# Reading a nanobody interface on a phage protein

The surface this nanobody covers is a patchwork of loops, strands and a little helix on a phage protein, where aromatic rings lie among acidic side chains.

Target sequence: MKKNYRTAYNQLKKLGVTVYEDDDGFRISGEDNYPEVWADYYCEFGGTVLDDFGVNHKINDILEKQGLFAEWENTGVLGVAEL

Starting nanobody: QVQLVESGGGLVQAGGSLRLSCAASGFTFVELDFYWYRQAPGKEREWVAAISGRGGTTRYADSVKGRFTISRDNAKNTVYLQMNSLKPEDTAVYYCNVKPRSRDDEAHQYWGQGTQVTVSA

Residues are numbered sequentially along each chain, not by an antibody scheme. All structures and outcomes here are computed predictions about the interface, not measurements. Every substitution is in the binder, and each mutant is compared with the baseline, the best design so far.

## Gly55Glu/Pro100Thr/Ala107Leu

Q: If I introduce Gly55Glu/Pro100Thr/Ala107Leu, does binding go down?

A: Yes, predicted binding drops sharply. In the baseline, CDR2's Gly55 grazes target Asp52, while in CDR3 Pro100 makes a backbone hydrogen bond to target Tyr41 and Ala107 rests against target Thr75. The mutant has no reliable pose. Charge repulsion or a loosened CDR3 could be responsible.

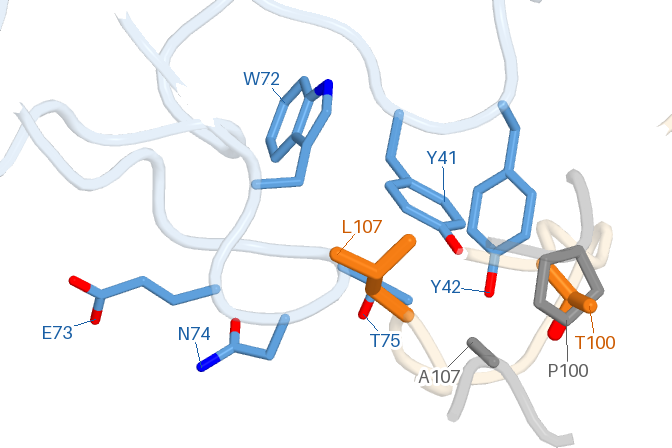
Ala107Leu and Pro100Thr near target Tyr41 and Thr75, with old side chains gray, new ones orange and target residues blue. These views use one predicted model apiece and draw its polar contacts as dashes; the description keeps to bonds found in a majority of the models.

## Tyr35Trp/Ser52Ile/Lys99Leu

Q: Does Tyr35Trp/Ser52Ile/Lys99Leu bind better or worse than the baseline?

A: Much worse, by prediction. Tyr35 (CDR1) lies against target Phe53, Ser52 (CDR2) hydrogen-bonds to target Asp52, and Lys99 (CDR3) forms a salt bridge with target Glu71. Isoleucine and leucine cannot supply those polar links, which may explain why no convincing complex emerges.

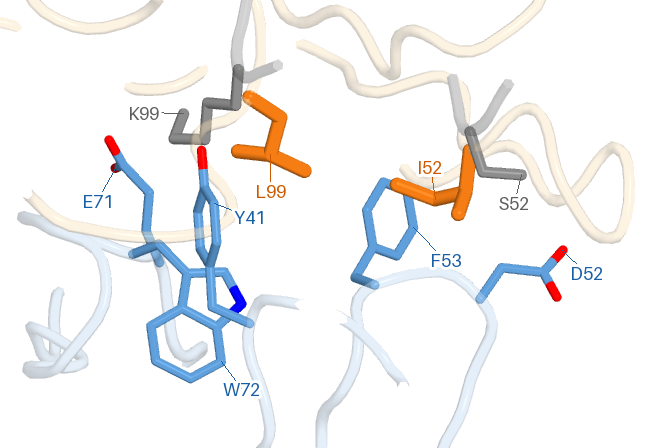
Ser52Ile and Lys99Leu with target Asp52, Phe53 and Glu71.

## Thr28Ser

Q: Does Thr28Ser leave binding intact?

A: Yes, predicted binding is essentially untouched. Neither side chain at this CDR1 position keeps a steady contact with the target, so losing a methyl group probably matters little. The baseline keeps Thr28.

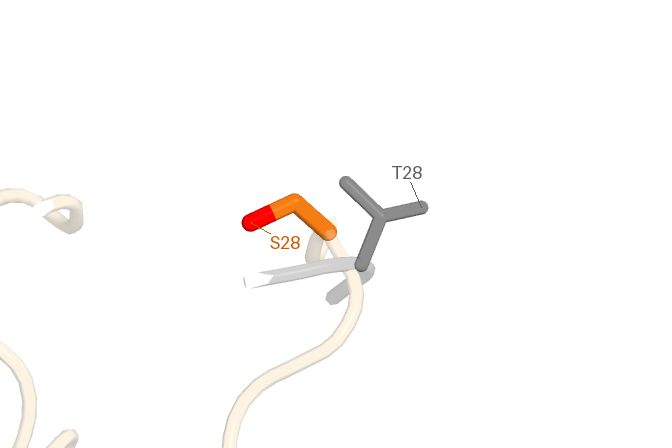
Thr28Ser, with no target residue close enough to draw.

## Asp33Trp/Arg54Tyr/Gly55Ala

Q: How does Asp33Trp/Arg54Tyr/Gly55Ala compare with the baseline?

A: It is predicted to bind far more weakly. Asp33 in CDR1 touches target Phe53, and CDR2's Arg54 and Gly55 lie by target Cys43 and Asp52. Tryptophan might crowd Phe53, but without a dependable pose the three substitutions cannot be disentangled.

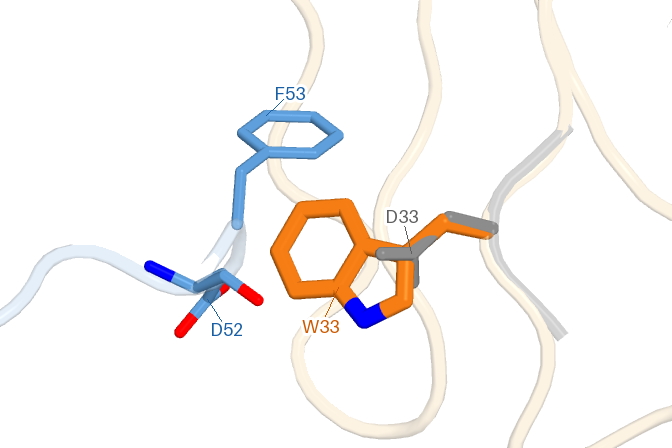
Asp33Trp beside target Asp52 and Phe53.

## Thr57Asp

Q: Should I worry that Thr57Asp might wreck binding?

A: No, it should enhance it. This is surprising, because CDR2 trades a hydrogen bond to target Asp52 for a like charge beside it.

The compensation may lie in CDR3. Arg101 gains a hydrogen bond to the backbone of target Asp52, and His108 gains a backbone bond to target Tyr41 and contact with Asn74. Meanwhile, Pro100 loses its bond to target Tyr41 and Arg103 its packing against target Glu44. Asp57 joins the baseline.

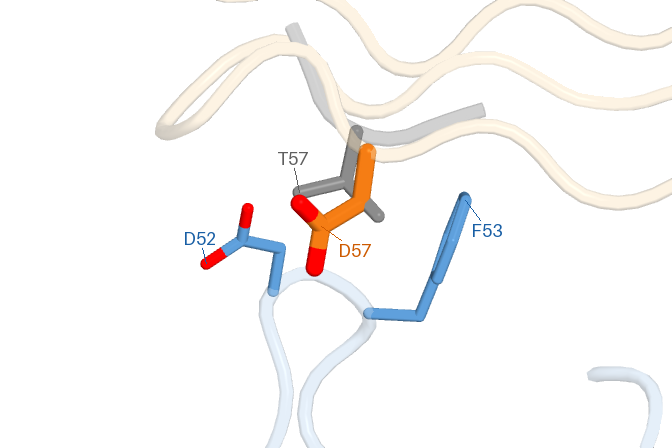
Thr57Asp beside target Asp52 and Phe53.

## Gly55Asn

Q: Does Gly55Asn lose or gain affinity?

A: It loses a great deal of predicted affinity. In this baseline, the backbone of Gly55 hydrogen-bonds to target Asp52. Asparagine may fit this CDR2 turn poorly with Asp57 nearby, although the mutant's placement is too uncertain to show it.

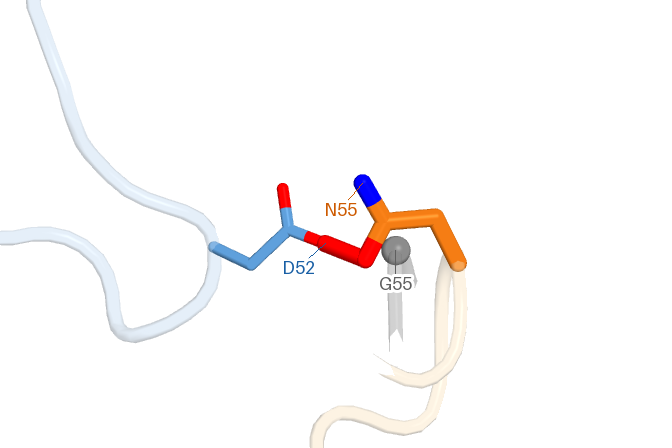
Gly55Asn beside target Asp52.

## Tyr35Leu/Ile51Val/Arg103Lys

Q: Does binding go down with Tyr35Leu/Ile51Val/Arg103Lys?

A: Yes, it falls steeply in the prediction, with no credible pose. Tyr35 loses the ring that meets target Phe53, and CDR2's Ile51, which only brushes that residue, shrinks. In CDR3, Arg103 lies on target Tyr42 and pairs with Glu44. Lysine keeps the charge but lacks arginine's flat, multiply bonding tip.

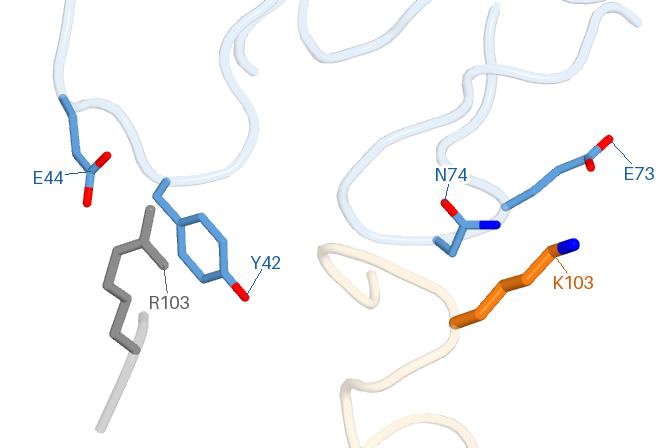
Arg103Lys near target Tyr42 and Glu44.

## Thr28Ser/Arg54Ile/Arg101Lys

Q: I'm considering ordering Thr28Ser/Arg54Ile/Arg101Lys. Is it better or worse than the baseline?

A: Far worse, as modelled, and it finds no settled position. Arg54 had touched target Cys43, and Arg101 had bonded to the backbone of target Tyr41, Asp52 and Phe53. Thr28Ser was neutral alone, so suspicion falls on the other two substitutions without separating them.

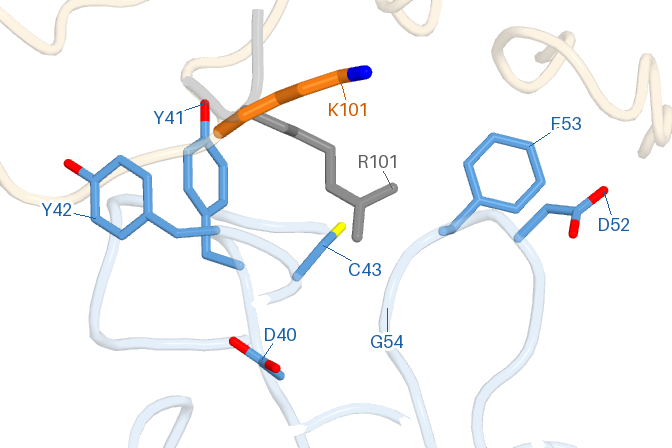
Arg101Lys near target Tyr41, Asp52 and Phe53.

## Asp57Thr/Arg101Lys/His108Phe

Q: Does Asp57Thr/Arg101Lys/His108Phe leave binding intact?

A: Yes, and predicted binding improves greatly. Thr57 restores the hydrogen bond to target Asp52 and touches Phe53. Lys101 makes fewer contacts than arginine but still bonds to target Tyr41 and Phe53.

Phe108 gives up histidine's bond to the backbone of target Glu73. It keeps contact with Asn74 and Thr75 and extends its packing to Tyr41, Trp72 and Glu73. A nonpolar ring plausibly suits this partly aromatic patch, though credit is shared. All three substitutions enter the baseline.

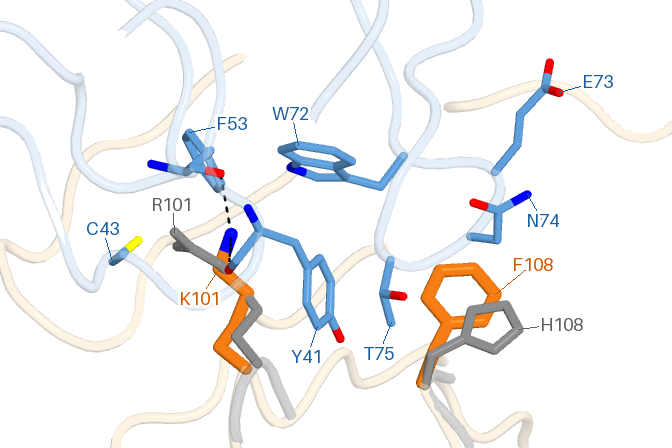
Arg101Lys and His108Phe with target Tyr41, Phe53 and Trp72 through Thr75.

## Tyr35Ile/Ile51Arg/Arg54Tyr

Q: How well does Tyr35Ile/Ile51Arg/Arg54Tyr bind next to the baseline?

A: Far more weakly, the prediction says, with no trustworthy pose. Ile51 and Arg54 only skim target Phe53 and Cys43, respectively. Removing Tyr35's ring from Phe53 may hurt, as may putting a charge at position 51, which usually faces a nanobody's core.

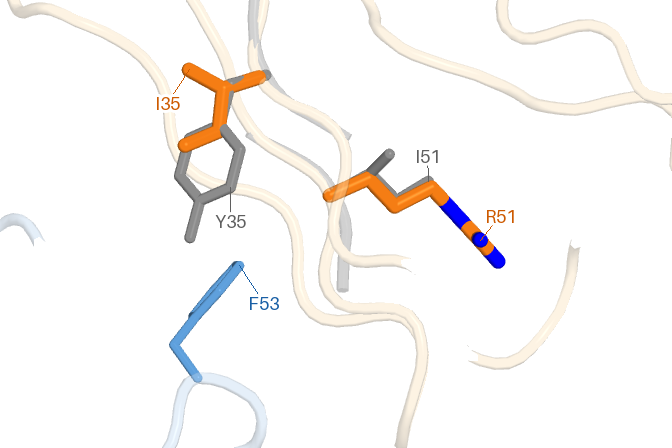
Tyr35Ile and Ile51Arg near target Phe53.

## Thr57Tyr/Lys101Leu/Arg103Ile

Q: Might Thr57Tyr/Lys101Leu/Arg103Ile wreck binding?

A: Yes, binding is predicted to worsen greatly, and the docking becomes uncertain. Tyrosine is a bulky replacement for Thr57 against target Asp52. Leucine cannot reproduce Lys101's side-chain bond to the backbone of target Phe53, nor can isoleucine form Arg103's salt bridge with target Glu44.

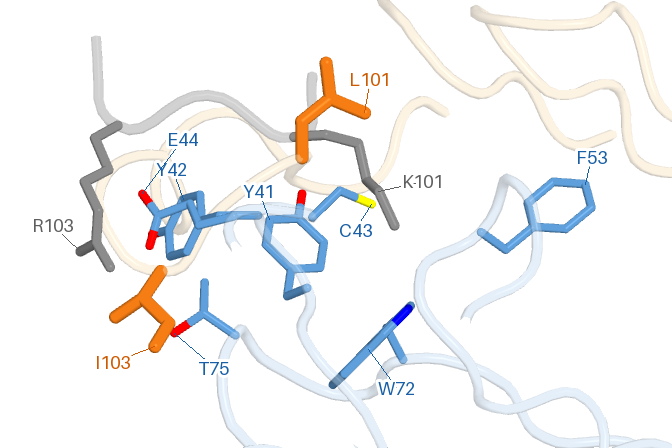
Lys101Leu and Arg103Ile near target Tyr41, Glu44 and Phe53.

## Ala50Leu/Ile51Leu/Phe108Leu

Q: Is affinity lost or gained with Ala50Leu/Ile51Leu/Phe108Leu?

A: The computed loss is large, and no clear pose remains. CDR2's small Ala50 sits against target Phe53, which Ile51 grazes, so leucine may not fit. At 108, leucine lacks the flat face that spans target Tyr41 and Trp72 through Thr75.

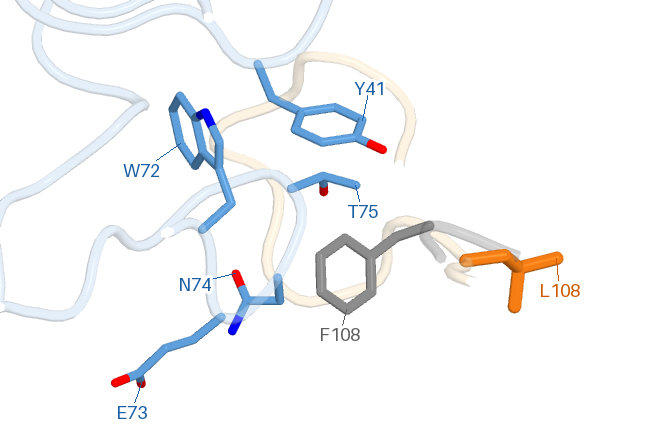
Phe108Leu near target Tyr41 and Trp72 through Thr75.

## Ser52Ile/Thr57Lys/Arg103Thr

Q: If I make Ser52Ile/Thr57Lys/Arg103Thr, does binding go down?

A: Yes, it is expected to drop heavily, with no reliable complex to inspect. The hydroxyls of Ser52 and Thr57, both bonded to target Asp52, disappear, as does the charge paired with target Glu44. Any attraction between Lys57 and Asp52 apparently fails to compensate.

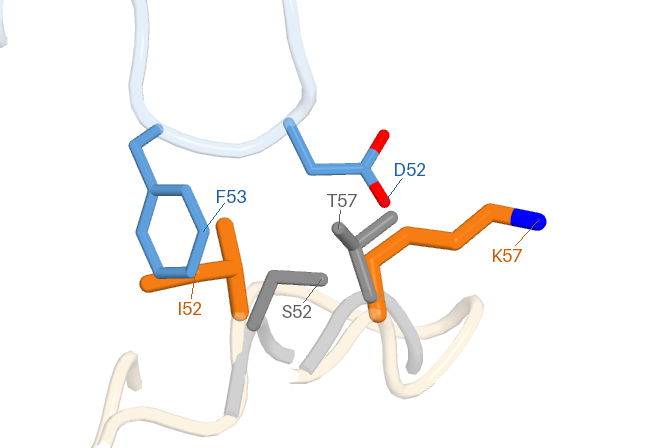
Thr57Lys and Ser52Ile beside target Asp52 and Phe53.

## Arg54Val/Lys99Trp/Phe108Arg

Q: Would Arg54Val/Lys99Trp/Phe108Arg be a better or worse binder to order?

A: Much worse, by prediction. Val54 grazes target Asp52 instead of Cys43. Trp99 extends lysine's packing on target Tyr41 and Trp72 to Glu73 and Asn74, but Arg108 keeps no steady contact.

Pro100 regains its backbone bond to target Tyr41 while Lys101 loses its own. Ser52's bond to target Asp52 also goes, along with framework Tyr37's packing on target Glu71. The larger ring at 99 seems a poor exchange for these losses.

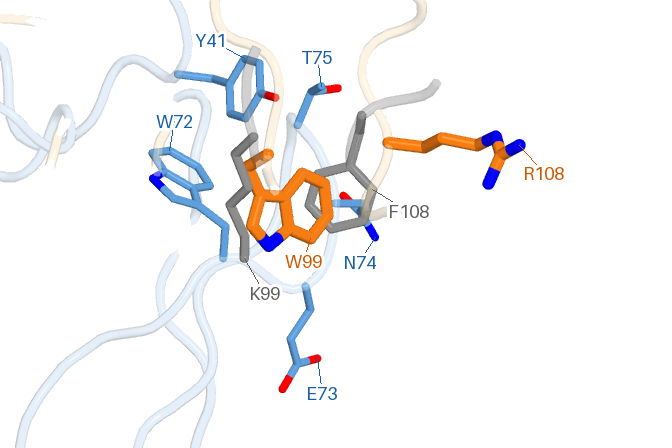
Lys99Trp and Phe108Arg with target Tyr41 and Trp72 through Thr75.

## Gly55Asn/Asp105Ala/Ala107Glu

Q: Does binding survive Gly55Asn/Asp105Ala/Ala107Glu?

A: Yes, and it is predicted to improve. Where glycine only brushed target Asp52, Asn55 packs against it and hydrogen-bonds through both backbone and side chain. CDR3 positions 105 and 107 have no steady target contact before or after.

Asn55 is the likeliest contributor, yet it fared badly earlier. Having Thr57 nearby instead of Asp57 may make the difference, although CDR3 has changed too. All three substitutions carry into the baseline.

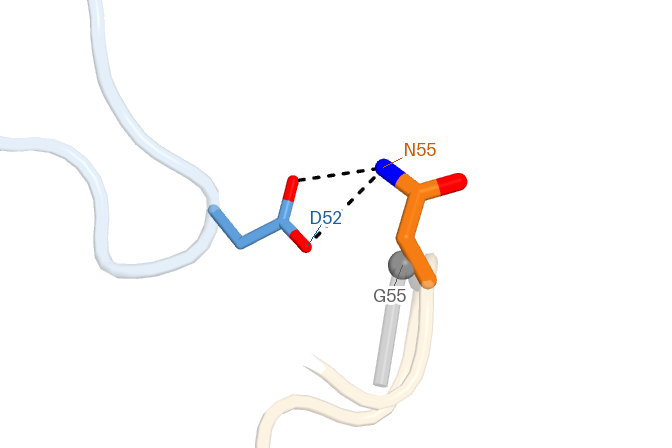
Gly55Asn next to target Asp52.

## Asn55Arg/Lys101Arg/Phe108His

Q: How does the binding of Asn55Arg/Lys101Arg/Phe108His compare?

A: It is modelled as far weaker than the baseline. Arg55 replaces asparagine's hydrogen bonds with a salt bridge to target Asp52, and Arg101 adds a bond to that residue's backbone. His108 bonds to the backbone of target Glu73 but loses packing on Tyr41, Trp72 and Glu73. The new polar links apparently cannot make up for what is lost.

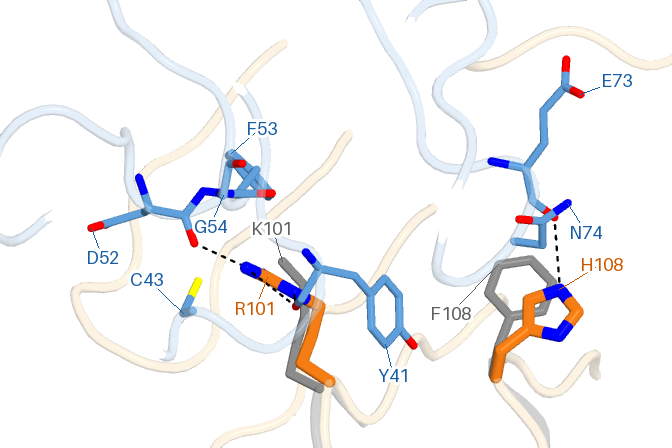
Lys101Arg and Phe108His with target Tyr41, Asp52, Phe53 and Glu73.

## Thr57Asn/Lys101Trp/Phe108Thr

Q: Should I be concerned about Thr57Asn/Lys101Trp/Phe108Thr?

A: Yes, predicted binding is far worse, and no pose is convincing. Asparagine might still bond to target Asp52 as Thr57 does. However, tryptophan lacks Lys101's amine for the backbone of target Tyr41 and Phe53, and threonine is probably too small to cover Phe108's patch.

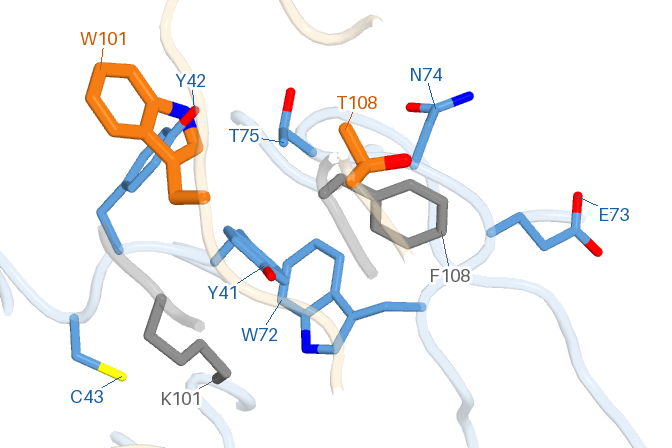
Lys101Trp and Phe108Thr near target Tyr41, Trp72 and Thr75.

## Arg54Ile/Lys101Arg/Phe108His

Q: Could you tell me whether Arg54Ile/Lys101Arg/Phe108His loses or gains affinity?

A: It loses heavily in the prediction. Ile54 drops arginine's faint contacts with target Cys43 and Asp52, and Asn55 loses its backbone bond to Asp52. Arg101 bonds to the backbone of target Asp52 in place of Phe53, and His108 again covers less than phenylalanine. Both mutants restoring Arg101 and His108 fare badly, which points to that pair without isolating either.

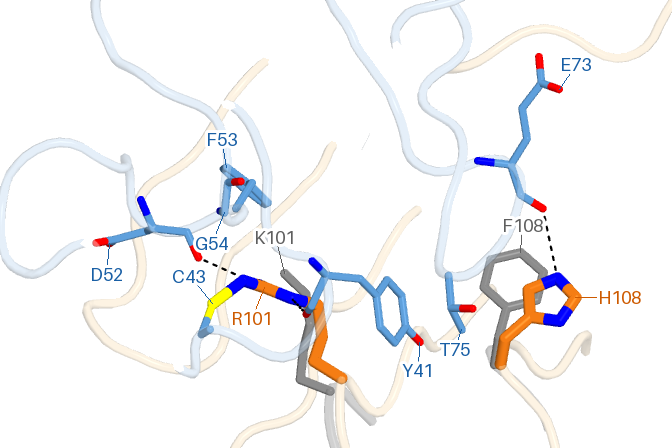
Lys101Arg and Phe108His with target Tyr41, Asp52, Phe53 and Thr75.

## Ile51Phe/Ser52His/Phe108Trp

Q: If I introduce Ile51Phe/Ser52His/Phe108Trp, does binding go down?

A: Yes, the predicted drop is large. Phe51 still only skims target Phe53, and Trp108 keeps phenylalanine's contacts. His52, however, bonds to the backbone of target Asp52 instead of its side chain. Asn55 loses its backbone bond to Asp52, Thr57 its packing on Phe53, and Lys99 its packing on target Trp72. Crowding in CDR2 is a plausible cause.

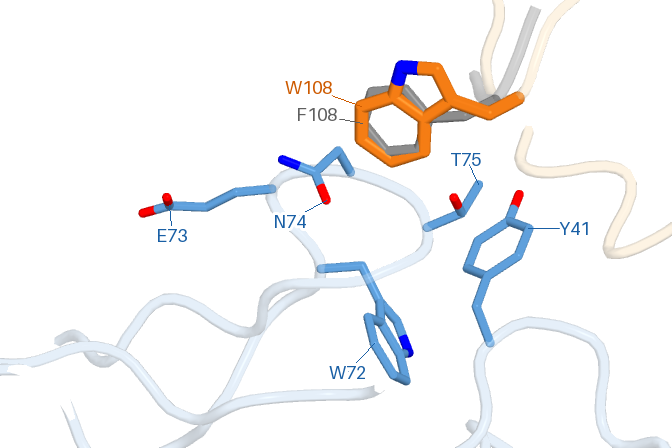
Phe108Trp with target Tyr41 and Trp72 through Thr75.

## What this target wants

The best design is Gly55Asn/Arg101Lys/Asp105Ala/Ala107Glu/His108Phe relative to the start. It is predicted to bind far better, with a confidently modelled interface.

Final nanobody: QVQLVESGGGLVQAGGSLRLSCAASGFTFVELDFYWYRQAPGKEREWVAAISGRNGTTRYADSVKGRFTISRDNAKNTVYLQMNSLKPEDTAVYYCNVKPKSRDAEEFQYWGQGTQVTVSA

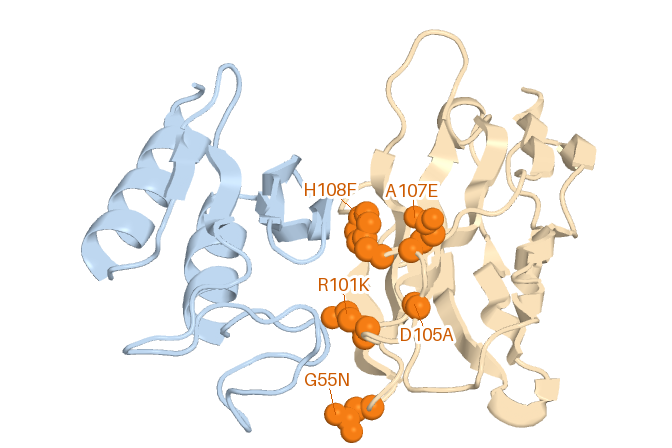
The final complex, with the target pale blue, the binder pale orange and side chains that differ from the start as orange spheres.

Around target Asp52, the predictions favor compact, neutral hydrogen-bond donors: binder Ser52, Asn55 and Thr57. Context matters, since Asp57 helped on the starting design and Asn55 succeeded only in a later one. Target Phe53 is enclosed by binder Asp33, Tyr35, Ala50, Ser52, Thr57 and Arg59, the last also pairing with target Glu64.

In CDR3, the predictions favor a nonpolar ring, Phe108, across target Tyr41 and Trp72 through Thr75, with Lys99 packed alongside. They also favor Lys101 reaching the target backbone and Arg103 pairing with target Glu44. Framework Tyr37, Trp47 and Asp62 meet target Glu71, Phe69 and Leu83, respectively, though none was varied.

The predictions disfavor added bulk at binder positions 50 to 52, hydrophobic replacements for the basic CDR3 residues, and small or polar side chains at 108. Most of that evidence comes from combined substitutions, so it applies more firmly to the combinations than to any single residue.